# A nanobody against a TcdB toxin N-terminal helical domain-containing protein

The surface our binder covers is almost entirely helical, a mix of greasy, polar and charged side chains. It belongs to a TcdB toxin N-terminal helical domain-containing protein from Escherichia coli, and the sequence may be just one domain of it.

Here is the target: MSPKDKKLIKILKDEIRTYISLPEKNSRKGIESLKNQASILEKLRADVSPVVQDNISEIISSLHSEYKSLKVEIDKKFM

And here is the starting nanobody: QVQLVESGGGLVQAGGSLRLSCAASGIIFSTATMAWYRQDPGKQRALVARIDRIGSTKYDDSVKGRFTISRDNAKNTVHLQMNSLKPEDTAVYYCNALELLEIFRYWGQGTQVTVSS

Computed backbone of the complex, before any changes:
Amino acid sequence: MSPKDKKLIKILKDEIRTYISLPEKNSRKGIESLKNQASILEKLRADVSPVVQDNISEIISSLHSEYKSLKVEIDKKFM
Amino acid sequence: QVQLVESGGGLVQAGGSLRLSCAASGIIFSTATMAWYRQDPGKQRALVARIDRIGSTKYDDSVKGRFTISRDNAKNTVHLQMNSLKPEDTAVYYCNALELLEIFRYWGQGTQVTVSS
Repeated sequence: MSPKDKKLIKILKDEIRTYISLPEKNSRKGIESLKNQASILEKLRADVSPVVQDNISEIISSLHSEYKSLKVEIDKKFM
Repeated sequence: QVQLVESGGGLVQAGGSLRLSCAASGIIFSTATMAWYRQDPGKQRALVARIDRIGSTKYDDSVKGRFTISRDNAKNTVHLQMNSLKPEDTAVYYCNALELLEIFRYWGQGTQVTVSS
């Protein structure tokens, strides 16, 4: 695992902990956090084994599902 | 240390029901995708049902309408309700977690489900 990848993993862990701690996930901060997590995972995916790539792809799919759910909640909130 | 502990397997007659449970520890459960896989002798493990962190589910076509996956984030458990069981459902069933912080897939020990005609 490269030094770049170790740094990316640390940033990802910090972003996840920030997201979990948000008082309201259905907010701009929550949406931005999900996007940041996905962006970091995309960078990691390019540099890892096929098994880890598949795991990352599944995690990204899960983040996308949560993003869609939060977006619906936000849209309802401001109608 | 991650630990996934399955329970609820056993012997049941065709048409019967079983409820499998999996207790997870050592992970941030709310961020994990949880799943049940089955393994037939001499074959690779195959996905039966999956539930992501927001409760979105996916099922193998052979179990749709009969099996239901659910999760309880307060208790760190995932369940598989298996209804209308068939002899073809006989297999070892494994709990699986894909955990976000470690980007790792974890497996339980497996629980035997046997469906007699």

Every structure and binding effect here is a model's prediction, not an experimental finding. Numbering runs sequentially along each chain, without an antibody scheme.

At the start, the binder's CDR2 loop meets the target's Glu58 and Glu66, while CDR3 lies across its Lys13, Ile16, Asn55, Ile56, Glu58 and Ile59. Each round edits the binder and compares it with the reference, our best design so far.

## Arginine 53 to lysine, leucine 98 to methionine, glutamate 102 to glutamine

Per the model, binding after these edits moves downward. In the reference, CDR2's Arg53 forms a salt bridge with the target's Glu66. In CDR3, Leu98 rests on the target's Asn55, Glu58 and Ile59, and Glu102 pairs with its Lys13. Glutamine gives up that charge pairing, but the variant has no dependable pose, so we cannot single out a cause.

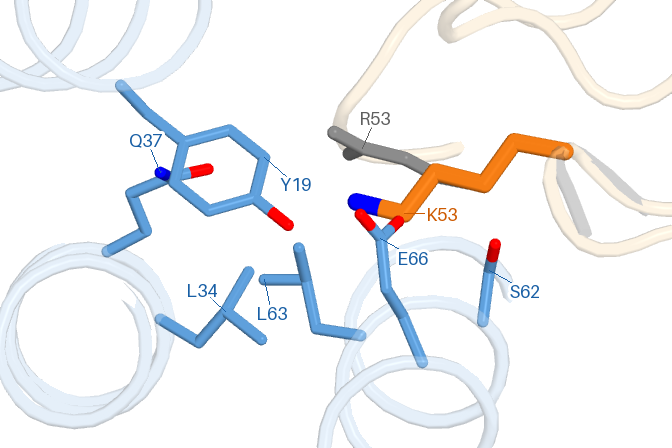
Arginine 53 to lysine, overlaid on the reference pose near the target's Tyr19, Gln37 and Glu66, with the old side chain gray, the new one orange and target residues blue. Each close-up shows one of several predicted models, with close polar atoms joined by dashes; the description keeps to bonds found in a majority of the models.

## Isoleucine 28 to glutamine, phenylalanine 104 to tyrosine

Following these edits, the modelled complex is about equally stable, and we keep the reference. Position 28, in CDR1, has no lasting contact either way. Position 104, in CDR3, merely loses a graze with the target's Asn55. Both seem peripheral enough to tolerate these more polar side chains.

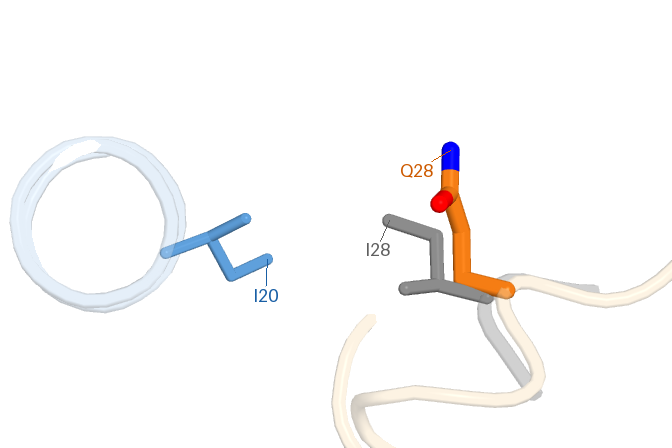
Isoleucine 28 to glutamine, with the target's Ile20.

## Threonine 31 to valine, arginine 53 to threonine

This variant is predicted to bind the target worse, and it has no reliable pose. CDR1's Thr31 only brushes the target's Ile16 and Ile20 in the reference. The likelier cost is at 53, since threonine has neither the reach nor the charge to pair with the target's Glu66.

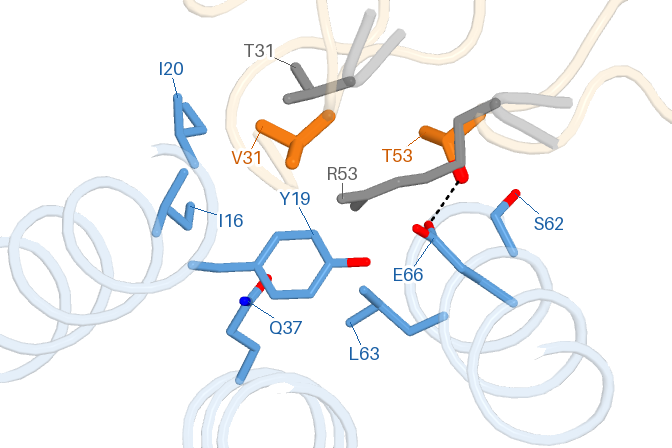
Arginine 53 to threonine and threonine 31 to valine, with the target's Ile16, Ile20 and Glu66.

## Threonine 33 to valine, aspartate 52 to glutamate, leucine 101 to phenylalanine

Predicted binding moves upward, and we carry all three edits forward. Position 33, in CDR1, stays marginal. In CDR2, Asp52 only skims the target's Ser62 and Ser65, whereas the longer glutamate packs against Ser62 and hydrogen-bonds to it. In CDR3, Phe101 keeps leucine's contacts with the target's Lys13 and Ile16 and adds Arg17. The binder's Ile103 also reaches the target's Leu41. No edit can claim the gain alone.

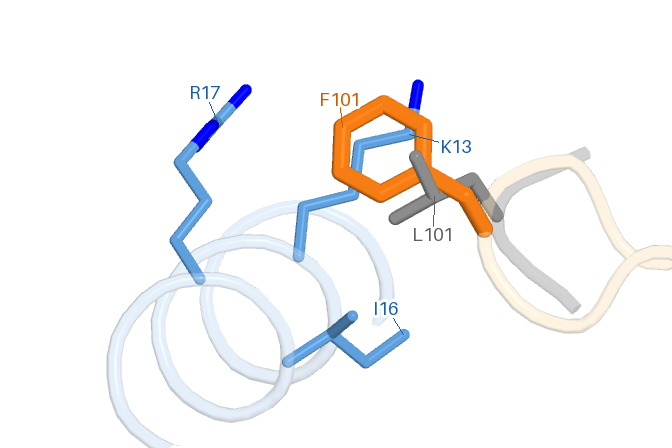
Leucine 101 to phenylalanine, with the target's Lys13, Ile16 and Arg17.

## Arginine 50 to serine, arginine 53 to tyrosine, leucine 100 to valine

Following these edits, the computed complex is less stable. In CDR2, Ser50 drops the salt bridge to the target's Glu58. Tyr53 trades the bridge to the target's Glu66, and packing on its Tyr19, for a hydrogen bond to its Gln37. The binder's Glu52 now sits near Glu66, like charge against like. CDR3's Val100 keeps leucine's contacts with the target's Ile16 and Ile59, so I suspect the lost positive charges.

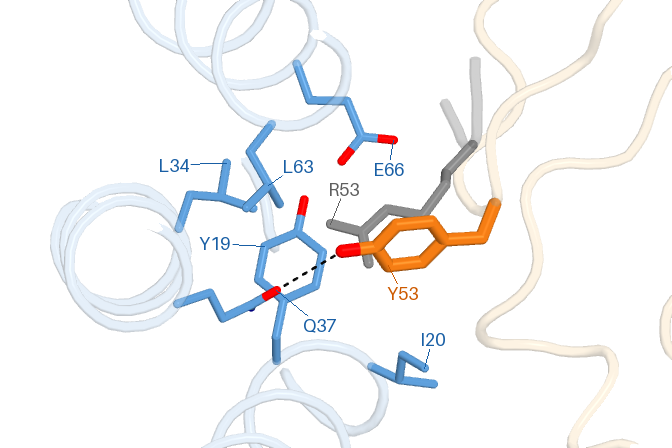
Arginine 53 to tyrosine, with the target's Tyr19, Gln37 and Glu66.

## Serine 30 to aspartate

The aspartate variant is expected to bind better, and it becomes the reference. This CDR1 position grazes the target's Ile20 both before and after. Elsewhere, the binder's Arg53 gains a hydrogen bond to the target's Gln37, while Phe101 slips off the target's Ile16. The local contacts do not explain the gain, which may be indirect.

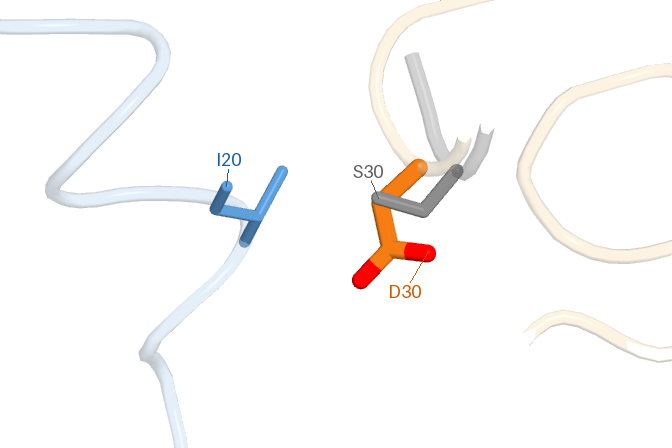
Serine 30 to aspartate, with the target's Ile20.

## Glutamate 102 to valine

Per the model, binding moves downward. Glu102 forms a salt bridge with the target's Lys13, whereas the short, uncharged valine finds no regular partner. Because this edit comes alone, it is good evidence that the charge pair contributes.

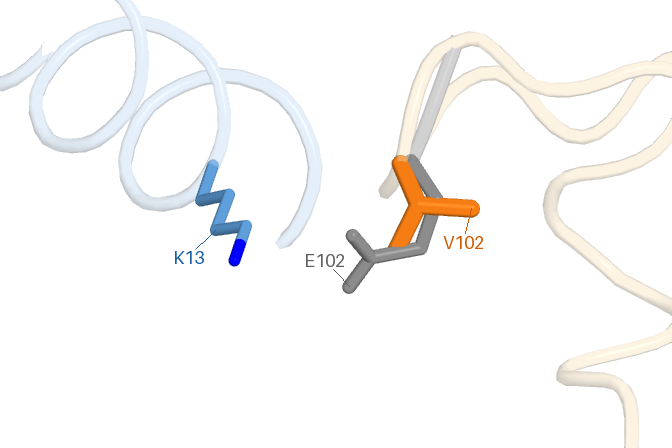
Glutamate 102 to valine, with the target's Lys13.

## Isoleucine 28 to leucine, glutamate 52 to arginine, isoleucine 54 to glutamine

The modelled complex is far less stable, with no trustworthy pose. Ile28 has no contact to lose, so look at CDR2. Glu52 hydrogen-bonds to the target's Ser62, and Ile54 lies against its Glu66 and Leu70. Arginine brings bulk and a third positive charge beside the binder's Arg50 and Arg53, while glutamine makes a greasy contact polar. Either could hurt.

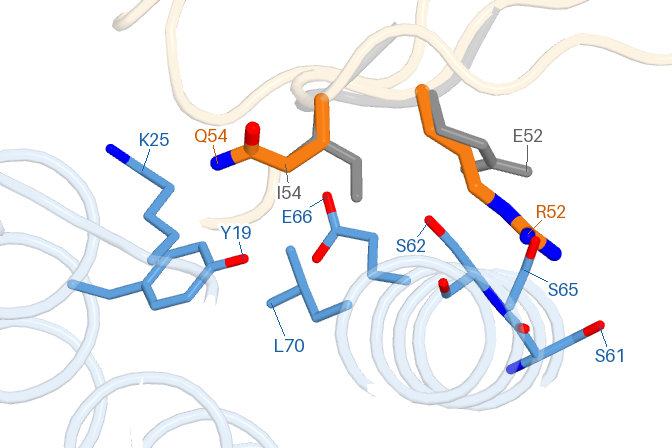
Isoleucine 54 to glutamine and glutamate 52 to arginine, overlaid on the reference pose near the target's Ser62, Glu66 and Leu70.

## Arginine 50 to lysine, isoleucine 54 to phenylalanine, isoleucine 103 to valine

This variant is predicted to bind far worse, and its placement is uncertain. Each edit keeps the chemical class but alters the shape. Lysine lacks arginine's broad, flat head for pairing with the target's Glu58, phenylalanine is bulkier beside its Leu70, and valine has less reach toward its Leu12 and Ile59. Shape apparently matters in at least one of these places.

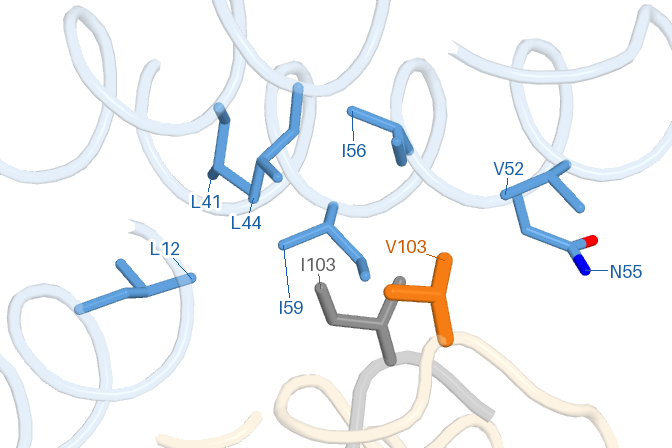
Isoleucine 103 to valine, with the target's Leu12, Leu41, Ile56 and Ile59.

## Leucine 100 to aspartate

Computed binding moves downward. Leu100 rests on the target's Ile59, and aspartate touches both Ile59 and Ile16. But touching is not enough: a carboxylate gives up water here with no charged partner in return, which probably costs stability. The binder's Phe101 regains the target's Ile16, but CDR2 loses its hold on the target's Tyr19, Gln37 and Leu70.

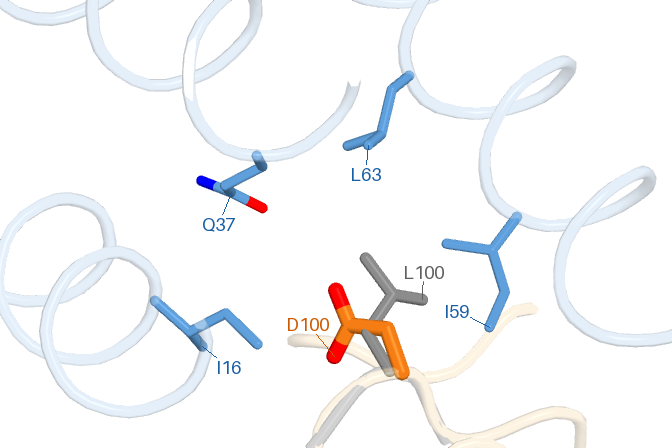
Leucine 100 to aspartate, with the target's Ile16, Ile59 and Leu63.

## Glutamate 99 to aspartate, isoleucine 103 to methionine, arginine 105 to serine

Following these CDR3 edits, the predicted complex is more stable, and we keep all three. Position 99 goes from no contact to brushing the target's Ile59. Ile103 sits on the target's Leu12 and Ile59, whereas the longer, flexible methionine reaches its Ile9, Leu41, Ile56 and Ile59 and makes a backbone hydrogen bond to its Asn55.

Ser105 gives up the salt bridge to the target's Glu58, and the binder's Glu52 and Leu98 lose some packing, while Phe101 returns to the target's Ile16. Methionine's fit plausibly outweighs the losses, though we never see that edit alone.

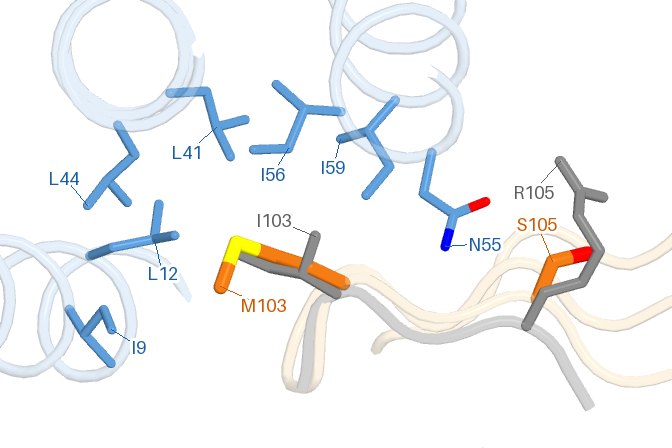
Isoleucine 103 to methionine and arginine 105 to serine, with the target's Ile9, Leu41, Asn55, Ile56 and Ile59.

## Glutamate 52 to methionine, arginine 53 to asparagine, glutamate 102 to tyrosine

This variant is expected to bind far worse, and no convincing pose emerges. In the reference, Glu52 hydrogen-bonds to the target's Ser65, Arg53 engages its Tyr19, Gln37 and Glu66, and Glu102 pairs with its Lys13. All three replacements are neutral. Easing the repulsion between Glu52 and the target's Glu66 seemingly cannot repay the lost charge pairs.

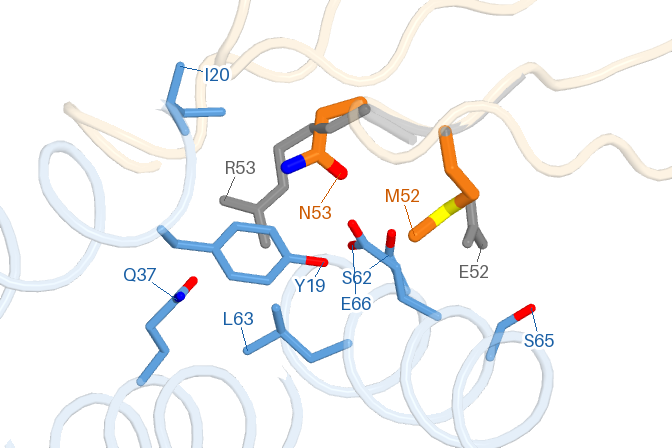
Arginine 53 to asparagine and glutamate 52 to methionine, overlaid on the reference pose near the target's Gln37, Ser65 and Glu66.

## Valine 33 to isoleucine, isoleucine 54 to glutamate, serine 56 to isoleucine

Per the model, binding moves sharply downward, again without a dependable pose. Val33 and CDR2's Ser56 only skim the target's Ser62 and Ser69, respectively, though larger side chains might crowd them. Ile54 nestles against the target's Tyr19, Glu66 and Leu70. Glutamate there would replace greasy packing with an acid beside an acid, making it my main suspect.

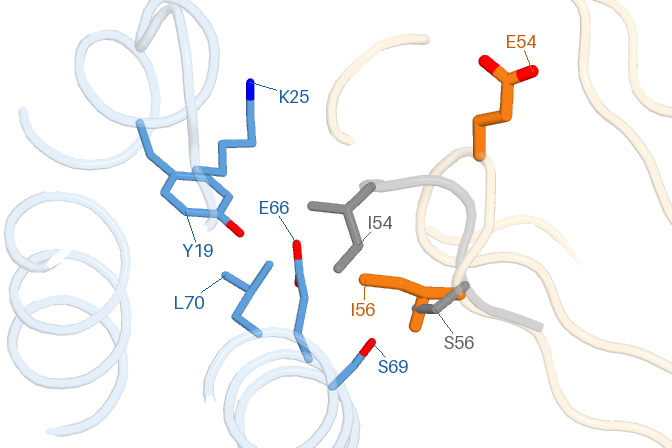
Isoleucine 54 to glutamate and serine 56 to isoleucine, overlaid on the reference pose near the target's Glu66, Ser69 and Leu70.

## Phenylalanine 101 to leucine, serine 105 to asparagine

The modelled complex is more stable, and both edits go forward. Ser105 only brushes the target's Asn55, while asparagine's amide hydrogen-bonds to both Asn55 and the target's Glu58. Leucine, the original residue at 101, lets go of the target's Arg17 but keeps its Lys13 and Ile16. The new hydrogen bonds may explain the gain, and the aromatic ring looks dispensable.

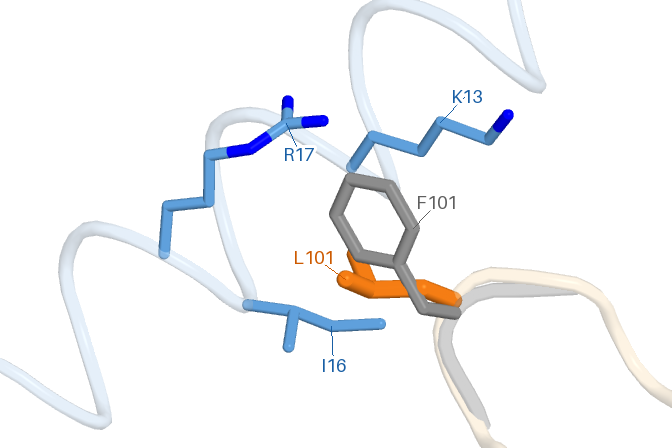
Phenylalanine 101 to leucine, with the target's Lys13, Ile16 and Arg17.

## Methionine 103 to glycine, phenylalanine 104 to aspartate

This variant is predicted to bind far worse, with no reliable pose. Glycine removes the side chain that lies among the target's Ile9, Leu41, Ile56 and Ile59, and it may loosen the loop. Phe104 has only fleeting contact with the target's Asn55, but replacing its ring with a charge could also unsettle CDR3.

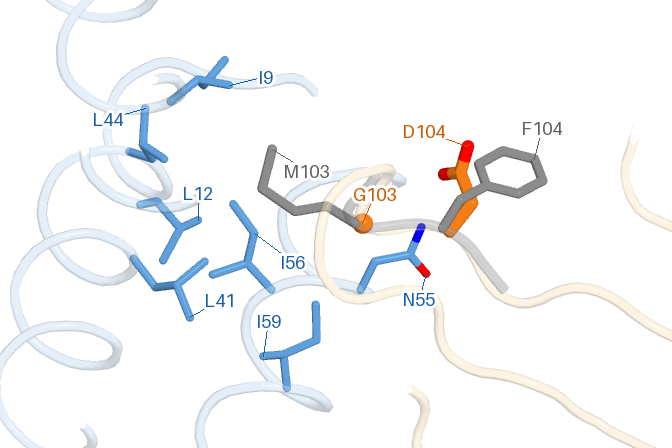
Methionine 103 to glycine and phenylalanine 104 to aspartate, overlaid on the reference pose near the target's Ile9, Leu41, Asn55 and Ile59.

## Arginine 53 to lysine, phenylalanine 104 to valine

Computed binding moves steeply downward. Lys53 keeps the salt bridge to the target's Glu66 and still lies on its Tyr19, but loses the packing on Glu66 and the hydrogen bond to its Gln37. Val104 grazes the target's Asn55 as before. The binder's Ile54 picks up the target's Lys25, while Met103 loses the target's Leu41. Arginine may offer more than charge, or the ring at 104 may brace CDR3, and we cannot separate the two.

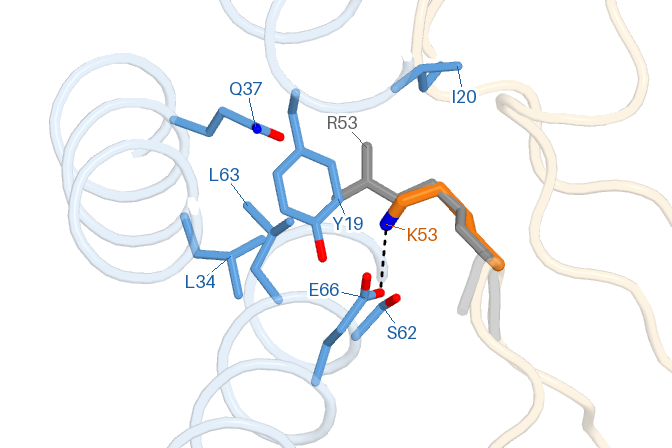
Arginine 53 to lysine, with the target's Tyr19, Gln37 and Glu66.

## What this target wants

Our best design is the one that gains Leu101 and Asn105 together. It is predicted to bind far better than the start, with a confidently modelled interface, and it differs from the start at Asp30, Val33, Glu52, Asp99, Met103 and Asn105.

Here is its sequence: QVQLVESGGGLVQAGGSLRLSCAASGIIFDTAVMAWYRQDPGKQRALVARIERIGSTKYDDSVKGRFTISRDNAKNTVHLQMNSLKPEDTAVYYCNALDLLEMFNYWGQGTQVTVSS

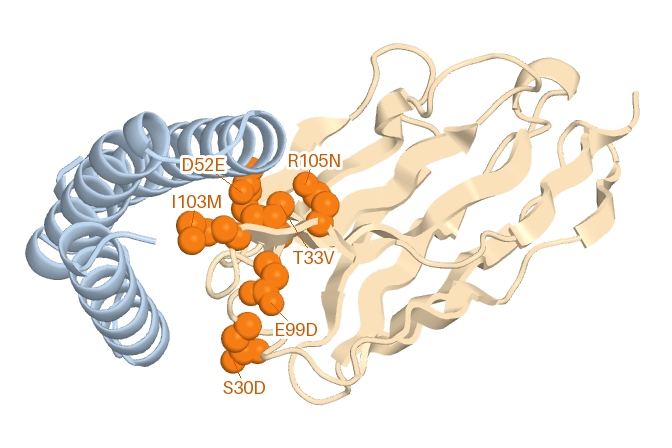
The final complex, with the target pale blue, the binder pale orange and side chains that differ from the start as orange spheres.

In CDR3, the predictions favor hydrophobic side chains over the target's greasy patch: leucines at 98, 100 and 101 around its Ile16 and Ile59, and methionine at 103 reaching its Ile9, Leu41 and Ile56. At the edges, they favor an acid at 102 for the target's Lys13 and asparagine at 105 for its Asn55 and Glu58.

In CDR2, they favor arginines at 50 and 53 facing the target's Glu58 and Glu66, glutamate at 52 for its Ser62 and Ser65, and isoleucine at 54 against its Leu70. Aspartate at 30 in CDR1 also helps in the model, for reasons that remain unclear.

The clearest things to avoid, according to the predictions, are an acid at 100 and losing the acid at 102, since each is tested alone. Replacing Arg50, Arg53 or Ile54, or shrinking 103 or 104, always accompanies weaker predicted binding, but only ever alongside other edits.